The starting design was an 88-residue minibinder modelled against an ANR family transcriptional regulator from Limnobaculum, possibly a single domain of that protein.

Target sequence: MEIISKVETLRQALQVYGELTAYELYQHTGIPTDQIGMLLRHNINNDVVGRGWKGKNRSYRLLPEGERKAKKPRTEKDYQNAVSVLSKTVERLFPDIAAQAVEREKAADYDNAVPLWLQAKGLAALDINIEYCHHRAQFCMAALDRGWSRQEGGV

Starting design: MTDEEIKKEIKEIAQEALDELKELVKKHGIENVEVEAIVDEEDDDFVLRLKKGNETFVSYPGVDSNSLDEMREEGLQAAEDIVEFALS

Folding the sequences together gives this model.
Amino acid sequence: MEIISKVETLRQALQVYGELTAYELYQHTGIPTDQIGMLLRHNINNDVVGRGWKGKNRSYRLLPEGERKAKKPRTEKDYQNAVSVLSKTVERLFPDIAAQAVEREKAADYDNAVPLWLQAKGLAALDINIEYCHHRAQFCMAALDRGWSRQEGGV
Amino acid sequence: MTDEEIKKEIKEIAQEALDELKELVKKHGIENVEVEAIVDEEDDDFVLRLKKGNETFVSYPGVDSNSLDEMREEGLQAAEDIVEFALS
């Protein structure tokens, strides 16, 4: 039995069921609604997945087949989880989270390093620390896109 | 809702968050700060920002919000969180 990524699981649900809200994606996949936007961000940036609205609820759909655009660089918006955690992780100190992010990055465990850098960015008070965490998270995301994780790369 | 109604609602949500941020800044006597809310009409979200001297506090309450109602709540909460951090 083959193990597939959370991103692929979400794409398959969209392929099978069409346009779905985050809650509907959770119902089909078990993936928490607060992770779906970040997990789909690359596919949204590359026009593989489109966002829309079902009434007042944000929805997702696979975009029609056609030429996919070249990969876009990640933006500051792609760090929303770190910023939106600002109030939810007040009990976590910036130095502790940043040190964990460094450890995961040094181990080439970029899947786990990215969320830690984003959490550290949300906890950081100084612009220099915010910018540093941003750039490290961006590096780790780029490394994931290139397949540089220590688990040799399928795609 | 139509695309126009959605975009209007997001602008209203962003303005409500900015107004709350301004009110909290005033209530707590925080001086020499710049505050703003910036709507991204392409992505249907917004950013809330407070700059105090060399420090910048930002929140993107709309990026991963699952609904307009959630975006509104997260925007108001972001204003409170930003001020609380600025005072700490």

The binder sat mainly on a basic patch. Its acidic D40, D43, D45 and D64 formed salt bridges among the target's R41, R51 and K77, while its loop from G62 to N66 made backbone hydrogen bonds, chiefly to the target's R58. Binder residues I6, D44 and L68 lay against the target's W53. Every structure and outcome here was predicted by a model, and no binding was measured.

The first design combined S to W at position 59 with N to Q at position 66, and was inferior by the score to the start. Position 59, in the third strand, made no stable contact either way. In the loop, Q66 kept the contacts with the target's A22 and R58 and added a hydrogen bond to the T33 backbone. However, the binder shifted and its D43 lost a salt bridge to the target's K77. Neither substitution could be blamed alone.

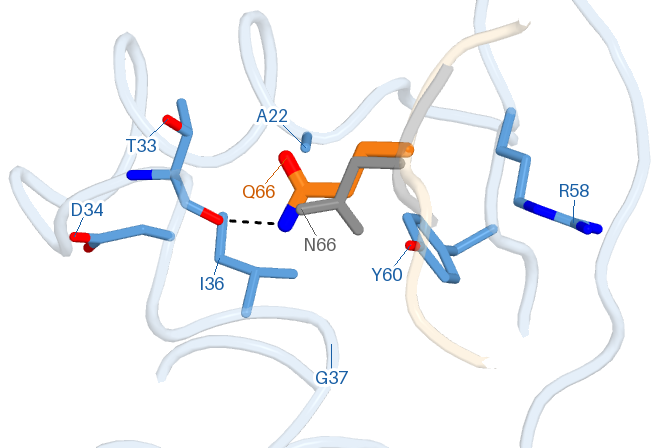
N to Q at position 66 near target A22, T33 and R58, with the old side chain gray, the new one orange and target residues blue. Each close-up shows one of several predicted models, with close polar atoms joined by dashes; the text goes by what most predictions agree on, which may be fewer bonds.

Changing E to R at position 55, in the third strand, left the score about level. E55 had no lasting contact, whereas in a shifted pose R55 paired with the target's E91, and the binder's E74 with the target's K88. Two new salt bridges brought no net gain, and the start remained the running best.

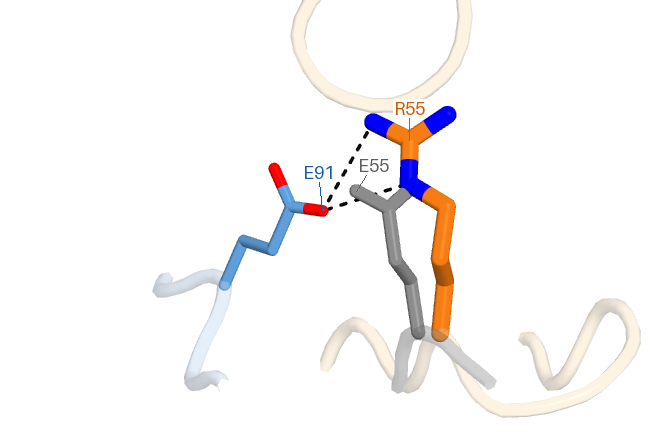
E to R at position 55, with target E91.

With S to Q at position 65, the design was inferior by the score. This loop residue kept its backbone hydrogen bond to the target's R58, but the binder's D45 lost its salt bridge to the target's R51. The longer side chain may have unsettled the neighbouring structure.

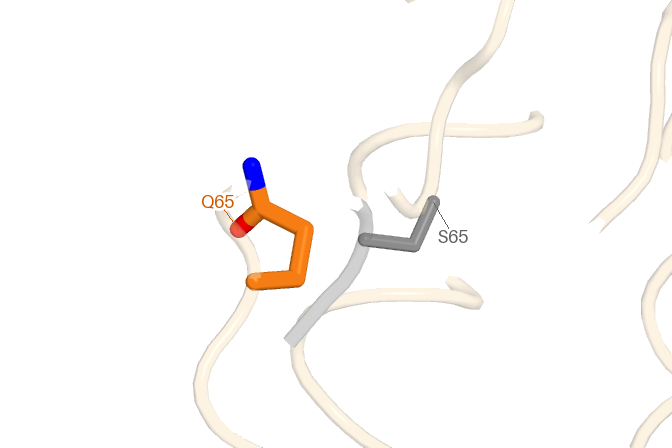
S to Q at position 65, with no target residue close enough to draw.

Next came D to Y at position 45 and D to Y at position 64, which together scored much like the running best. In the second strand, Y45 rested on the target's K77, giving up salt bridges to it and R51. In the loop, Y64 replaced the bridge to the target's R41 with packing against G37, M38 and R41. The pose moved, and aromatic packing perhaps offset the lost charge pairs. The pair was not kept.

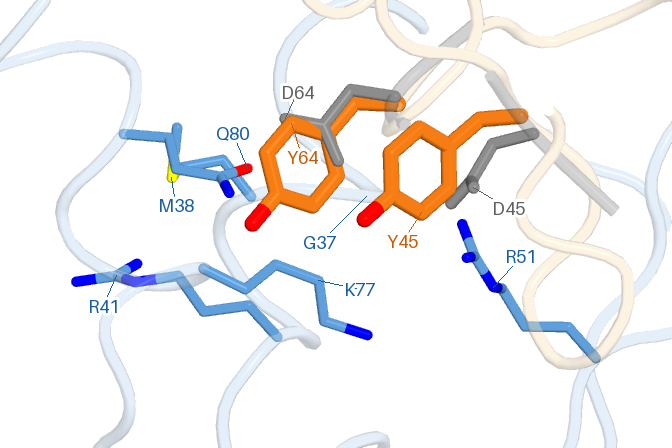
D to Y at positions 45 and 64, with target G37, M38, R41, R51 and K77.

Substituting N to S at position 54 made no appreciable difference to the score. Neither small polar residue held a contact from this loop, and N54 stayed.

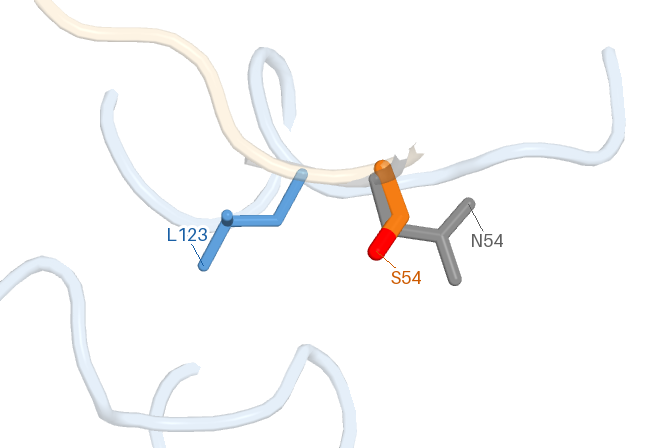
N to S at position 54, with target L123.

For I to V at position 6, in the first helix, the score was essentially unchanged. Valine, one carbon smaller, still packed against the target's W53. The binder shifted, losing the D43 backbone bond to target R58 and the D45 bridge to target R51 at no evident cost. I6 was retained.

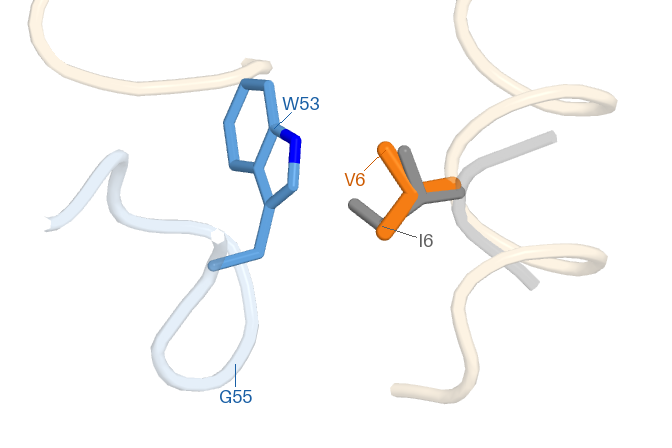
I to V at position 6, with target W53 and G55.

The design with E to K at position 20 and V to R at position 58 was superior by the score. Position 20, in the first helix, stayed out of contact. In the third strand, V58 had only grazed the target's V83, but R58 hydrogen-bonded to the backbone of the target's G122 and A124. Arginine is long and carries several donors suited to backbone carbonyls. The binder's K51 also paired with target D127, and its M71 met target W53. Although this design could not separate the substitutions, both entered the new running best.

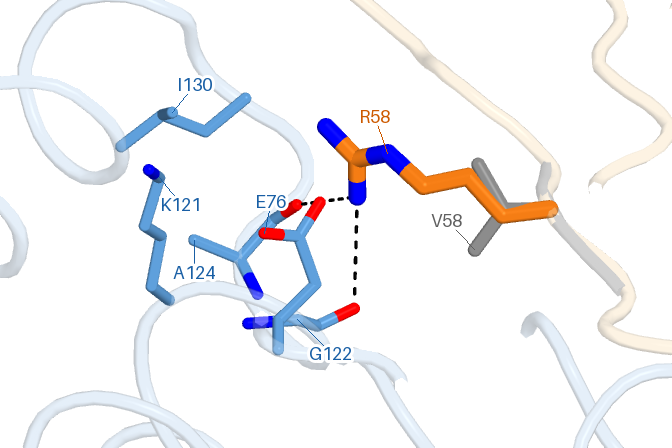
V to R at position 58, with target K121, G122, A124 and I130.

On that background, V to A at position 33 proved superior by the score and was carried forward too. This loop position made no stable target contact before or after. Elsewhere, the binder's F57 settled against target A125 and its R58 against target I130, while its F85 left target L86. The effect was presumably indirect, perhaps through how the third strand was presented.

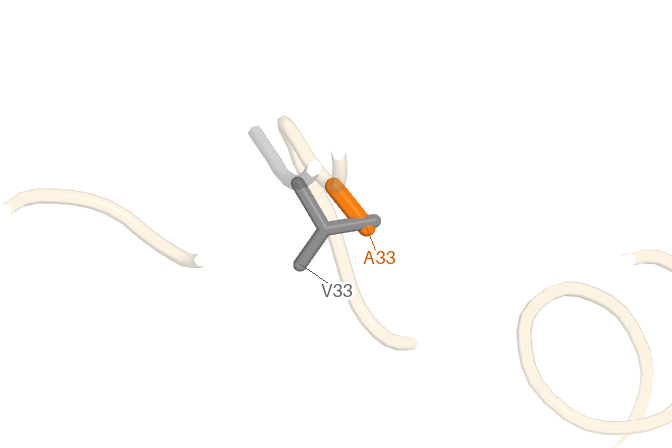
V to A at position 33, with no target residue close enough to draw.

Combining I to T at position 6 with L to K at position 68 gave a design far inferior by the score. From separate helices, I6 and L68 had both covered the target's W53, and L68 had also packed and backbone-bonded with its K56. The model could no longer place the binder reliably. Polar and charged replacements plausibly spoiled the hydrophobic patch, though their separate effects were unknown.

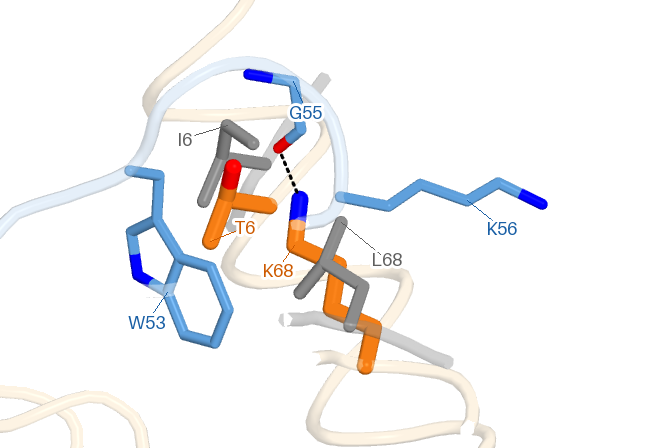
I to T at position 6 and L to K at position 68, with target W53, G55 and K56.

A substitution of V to F at position 63 was inferior by the score. The loop kept its backbone bond to the target's R51, but the ring lay against target R41, whereas valine had lain against K77. The binder's D64 also lost touch with target G37, suggesting that the extra bulk crowded the loop.

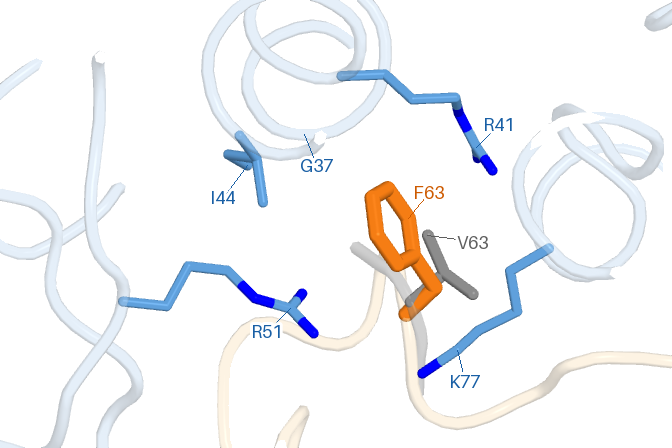
V to F at position 63, with target G37, R41, R51 and K77.

By the score, D to R at position 64 was inferior to the running best. D64 had paired with the target's R41 and packed against G37, while R64 merely brushed target residues N81 to S84. The binder's G62 and V63 lost backbone bonds and its M71 lost packing, although its D43 gained a bridge to target R51. Since uncharged tyrosine had been tolerated here in a pair, repulsion from R41 seemed a likelier cause than loss of the acid alone.

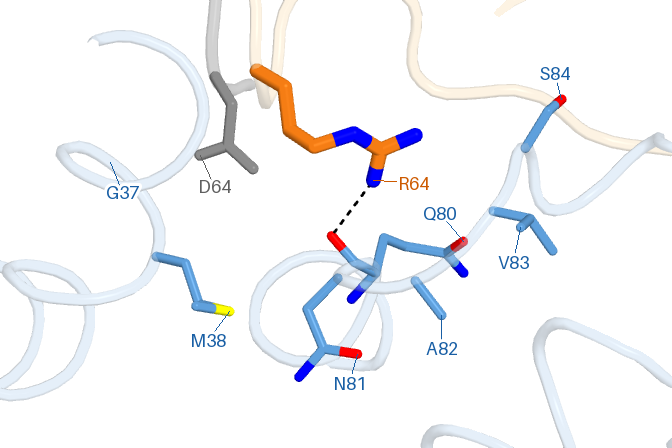
D to R at position 64, with target G37, M38 and Q80 to S84.

The design carrying E to N at position 55 came out inferior by the score. In this running best, E55 packed against the target's A125 and L126, but the shorter N55 scarcely reached that region. The binder's K51 and N54 lost their bonds to target D127, its D43 lost target K72, and its R58 came near the like-charged target K121. Length may have mattered more than charge, as arginine had been tolerated here on the starting background.

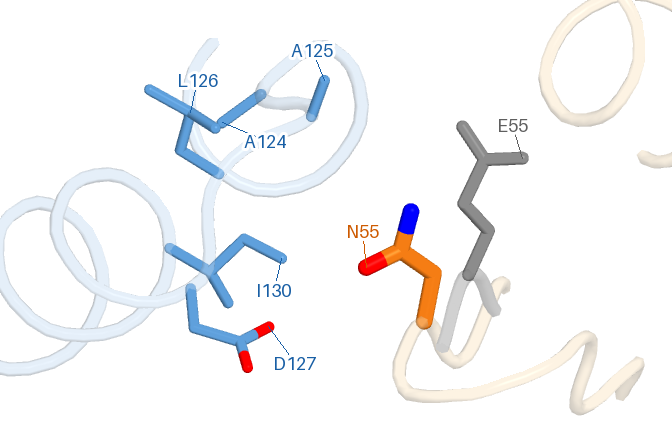
E to N at position 55, with target A124 to D127 and I130.

Making the loop substitution G to S at position 53 yielded an inferior score. Glycine had lightly touched the target's D127, and serine held no contact. The binder's K51, E55 and F57 lost contacts with target D127, L126 and A125, respectively. This turn may have needed backbone angles that glycine adopts most easily.

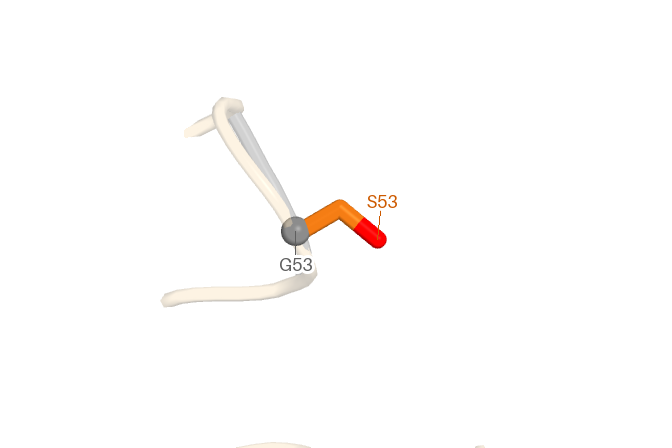
G to S at position 53, with no target residue close enough to draw.

With R to Q at position 58, the design was inferior by the score. The binder's arginine had bonded to the backbone of target K121, G122 and A124 and packed against I130. Glutamine, shorter and neutral, only skimmed target Q80, V85 and L86. The pose shifted, and the binder's D43 and K51 lost contacts too. This single substitution supported arginine as a contributor to the earlier gain.

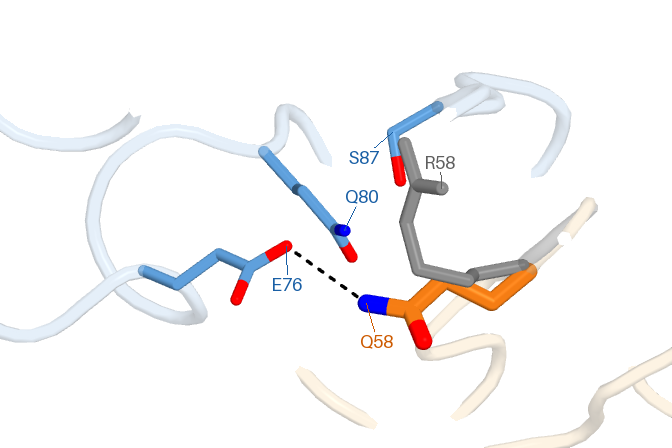
R to Q at position 58, with target E76, Q80 and S87.

Together, D to E at position 45 and Y to D at position 60 were far inferior by the score. E45 kept the bridge to target R51 but lost K77. The binder's loop residue Y60 had spread across target E76, K77 and Q80, hydrogen-bonding to E76, whereas D60 contacted S84 instead. As the pose changed, the binder's R58 found target Q80, but its D43 and K51 lost salt bridges. Swapping the ring for an acid near E76 was a plausible but unisolated cause.

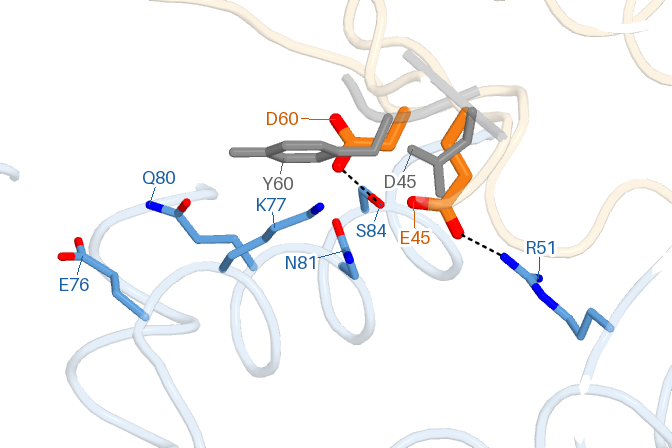
D to E at position 45 and Y to D at position 60, with target R51, E76, K77, Q80 and S84.

The substitution D to M at position 44, in the second strand, was far inferior by the score. Methionine still packed against the target's W53 but lost both the hydrogen bond to it and the backbone bond to target R58. The binder's D43 also released target R58 and its Y60 stopped packing against target E76, though its F85 met target E91. Hydrophobic contact apparently could not replace a well-placed hydrogen bond acceptor.

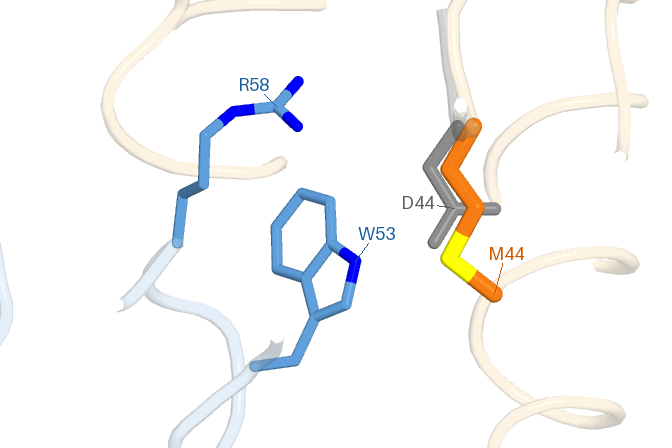
D to M at position 44, with target W53 and R58.

Pairing N to K at position 54 with R to M at position 58 produced a far inferior score. The binder's K54 lost the backbone bond that N54 now made with target D127, and M58 only glanced off target E76 and Q80. The binder moved, and its K51 and E55 lost their hold on target A125 to D127. Methionine has no side-chain donors, which fitted the glutamine result, but K54 may have shared the cost.

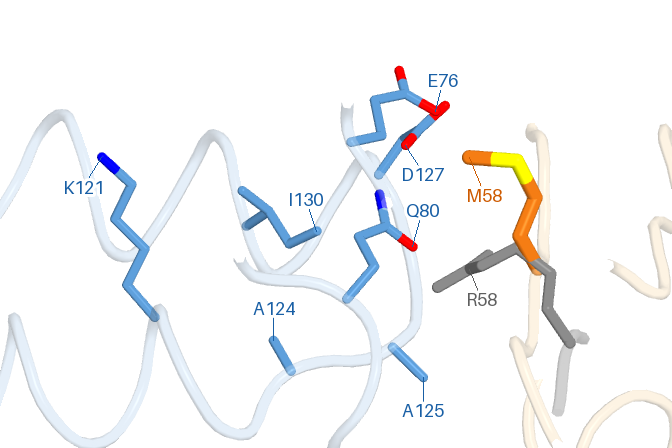
R to M at position 58, with target E76, Q80, K121, A124 and I130.

A design with D to N at position 40 and F to L at position 85 was inferior by the score. In the first strand, neutral N40 lost the salt bridge to target K77. In the second helix, L85 lacked the backbone bond that F85 had made to target R92. The binder's R58 also left target I130. Either substitution could have been responsible.

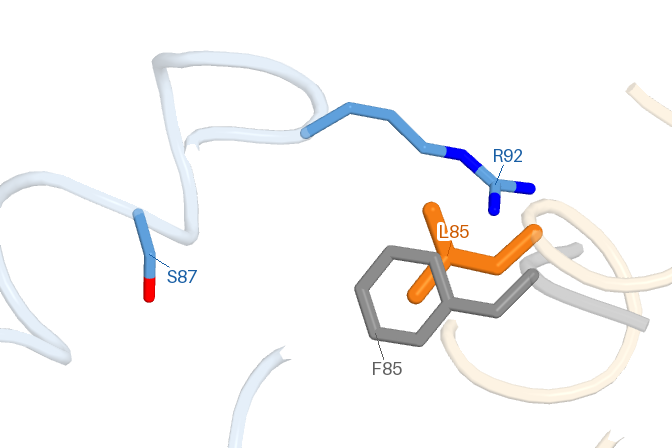
F to L at position 85, with target S87 and R92.

The best design overall carried E to K at position 20, V to A at position 33 and V to R at position 58. It was far superior to the start by the score, with a confidently predicted interface.

Final design: MTDEEIKKEIKEIAQEALDKLKELVKKHGIENAEVEAIVDEEDDDFVLRLKKGNETFRSYPGVDSNSLDEMREEGLQAAEDIVEFALS

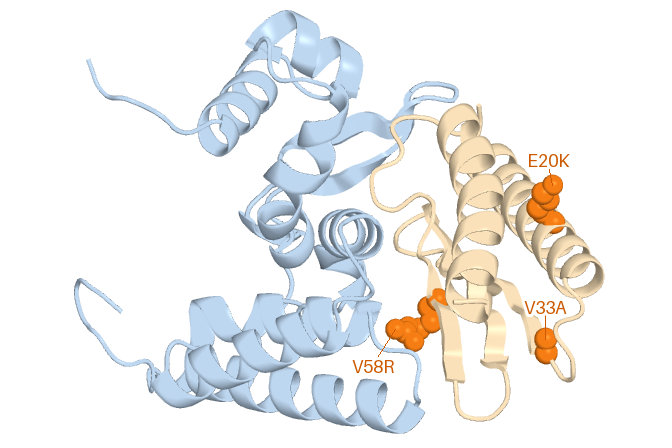
The final complex, with the target pale blue, the binder pale orange and the side chains that differ from the start as orange spheres.

Against this target, the predictions favored a binder that held both the basic patch and the stretch from K121 to I130. For that stretch, they favored arginine at binder position 58 to reach the backbone, supported by K51 opposite target D127, glycine at 53, a long side chain at 55 and, indirectly, alanine at 33. Around the target's W53, they favored aspartate at binder position 44 and hydrophobic residues at 6 and 68. The basic patch was met by binder acids at 40, 43, 45 and 64, though tyrosines at 45 and 64 were tolerated together, with the binder's Y60 lying across target E76, K77 and Q80. The predictions argued against positive charge beside the target's R41, larger side chains at binder positions 63 and 65, and giving up the hydrogen bonds made from positions 44 and 58.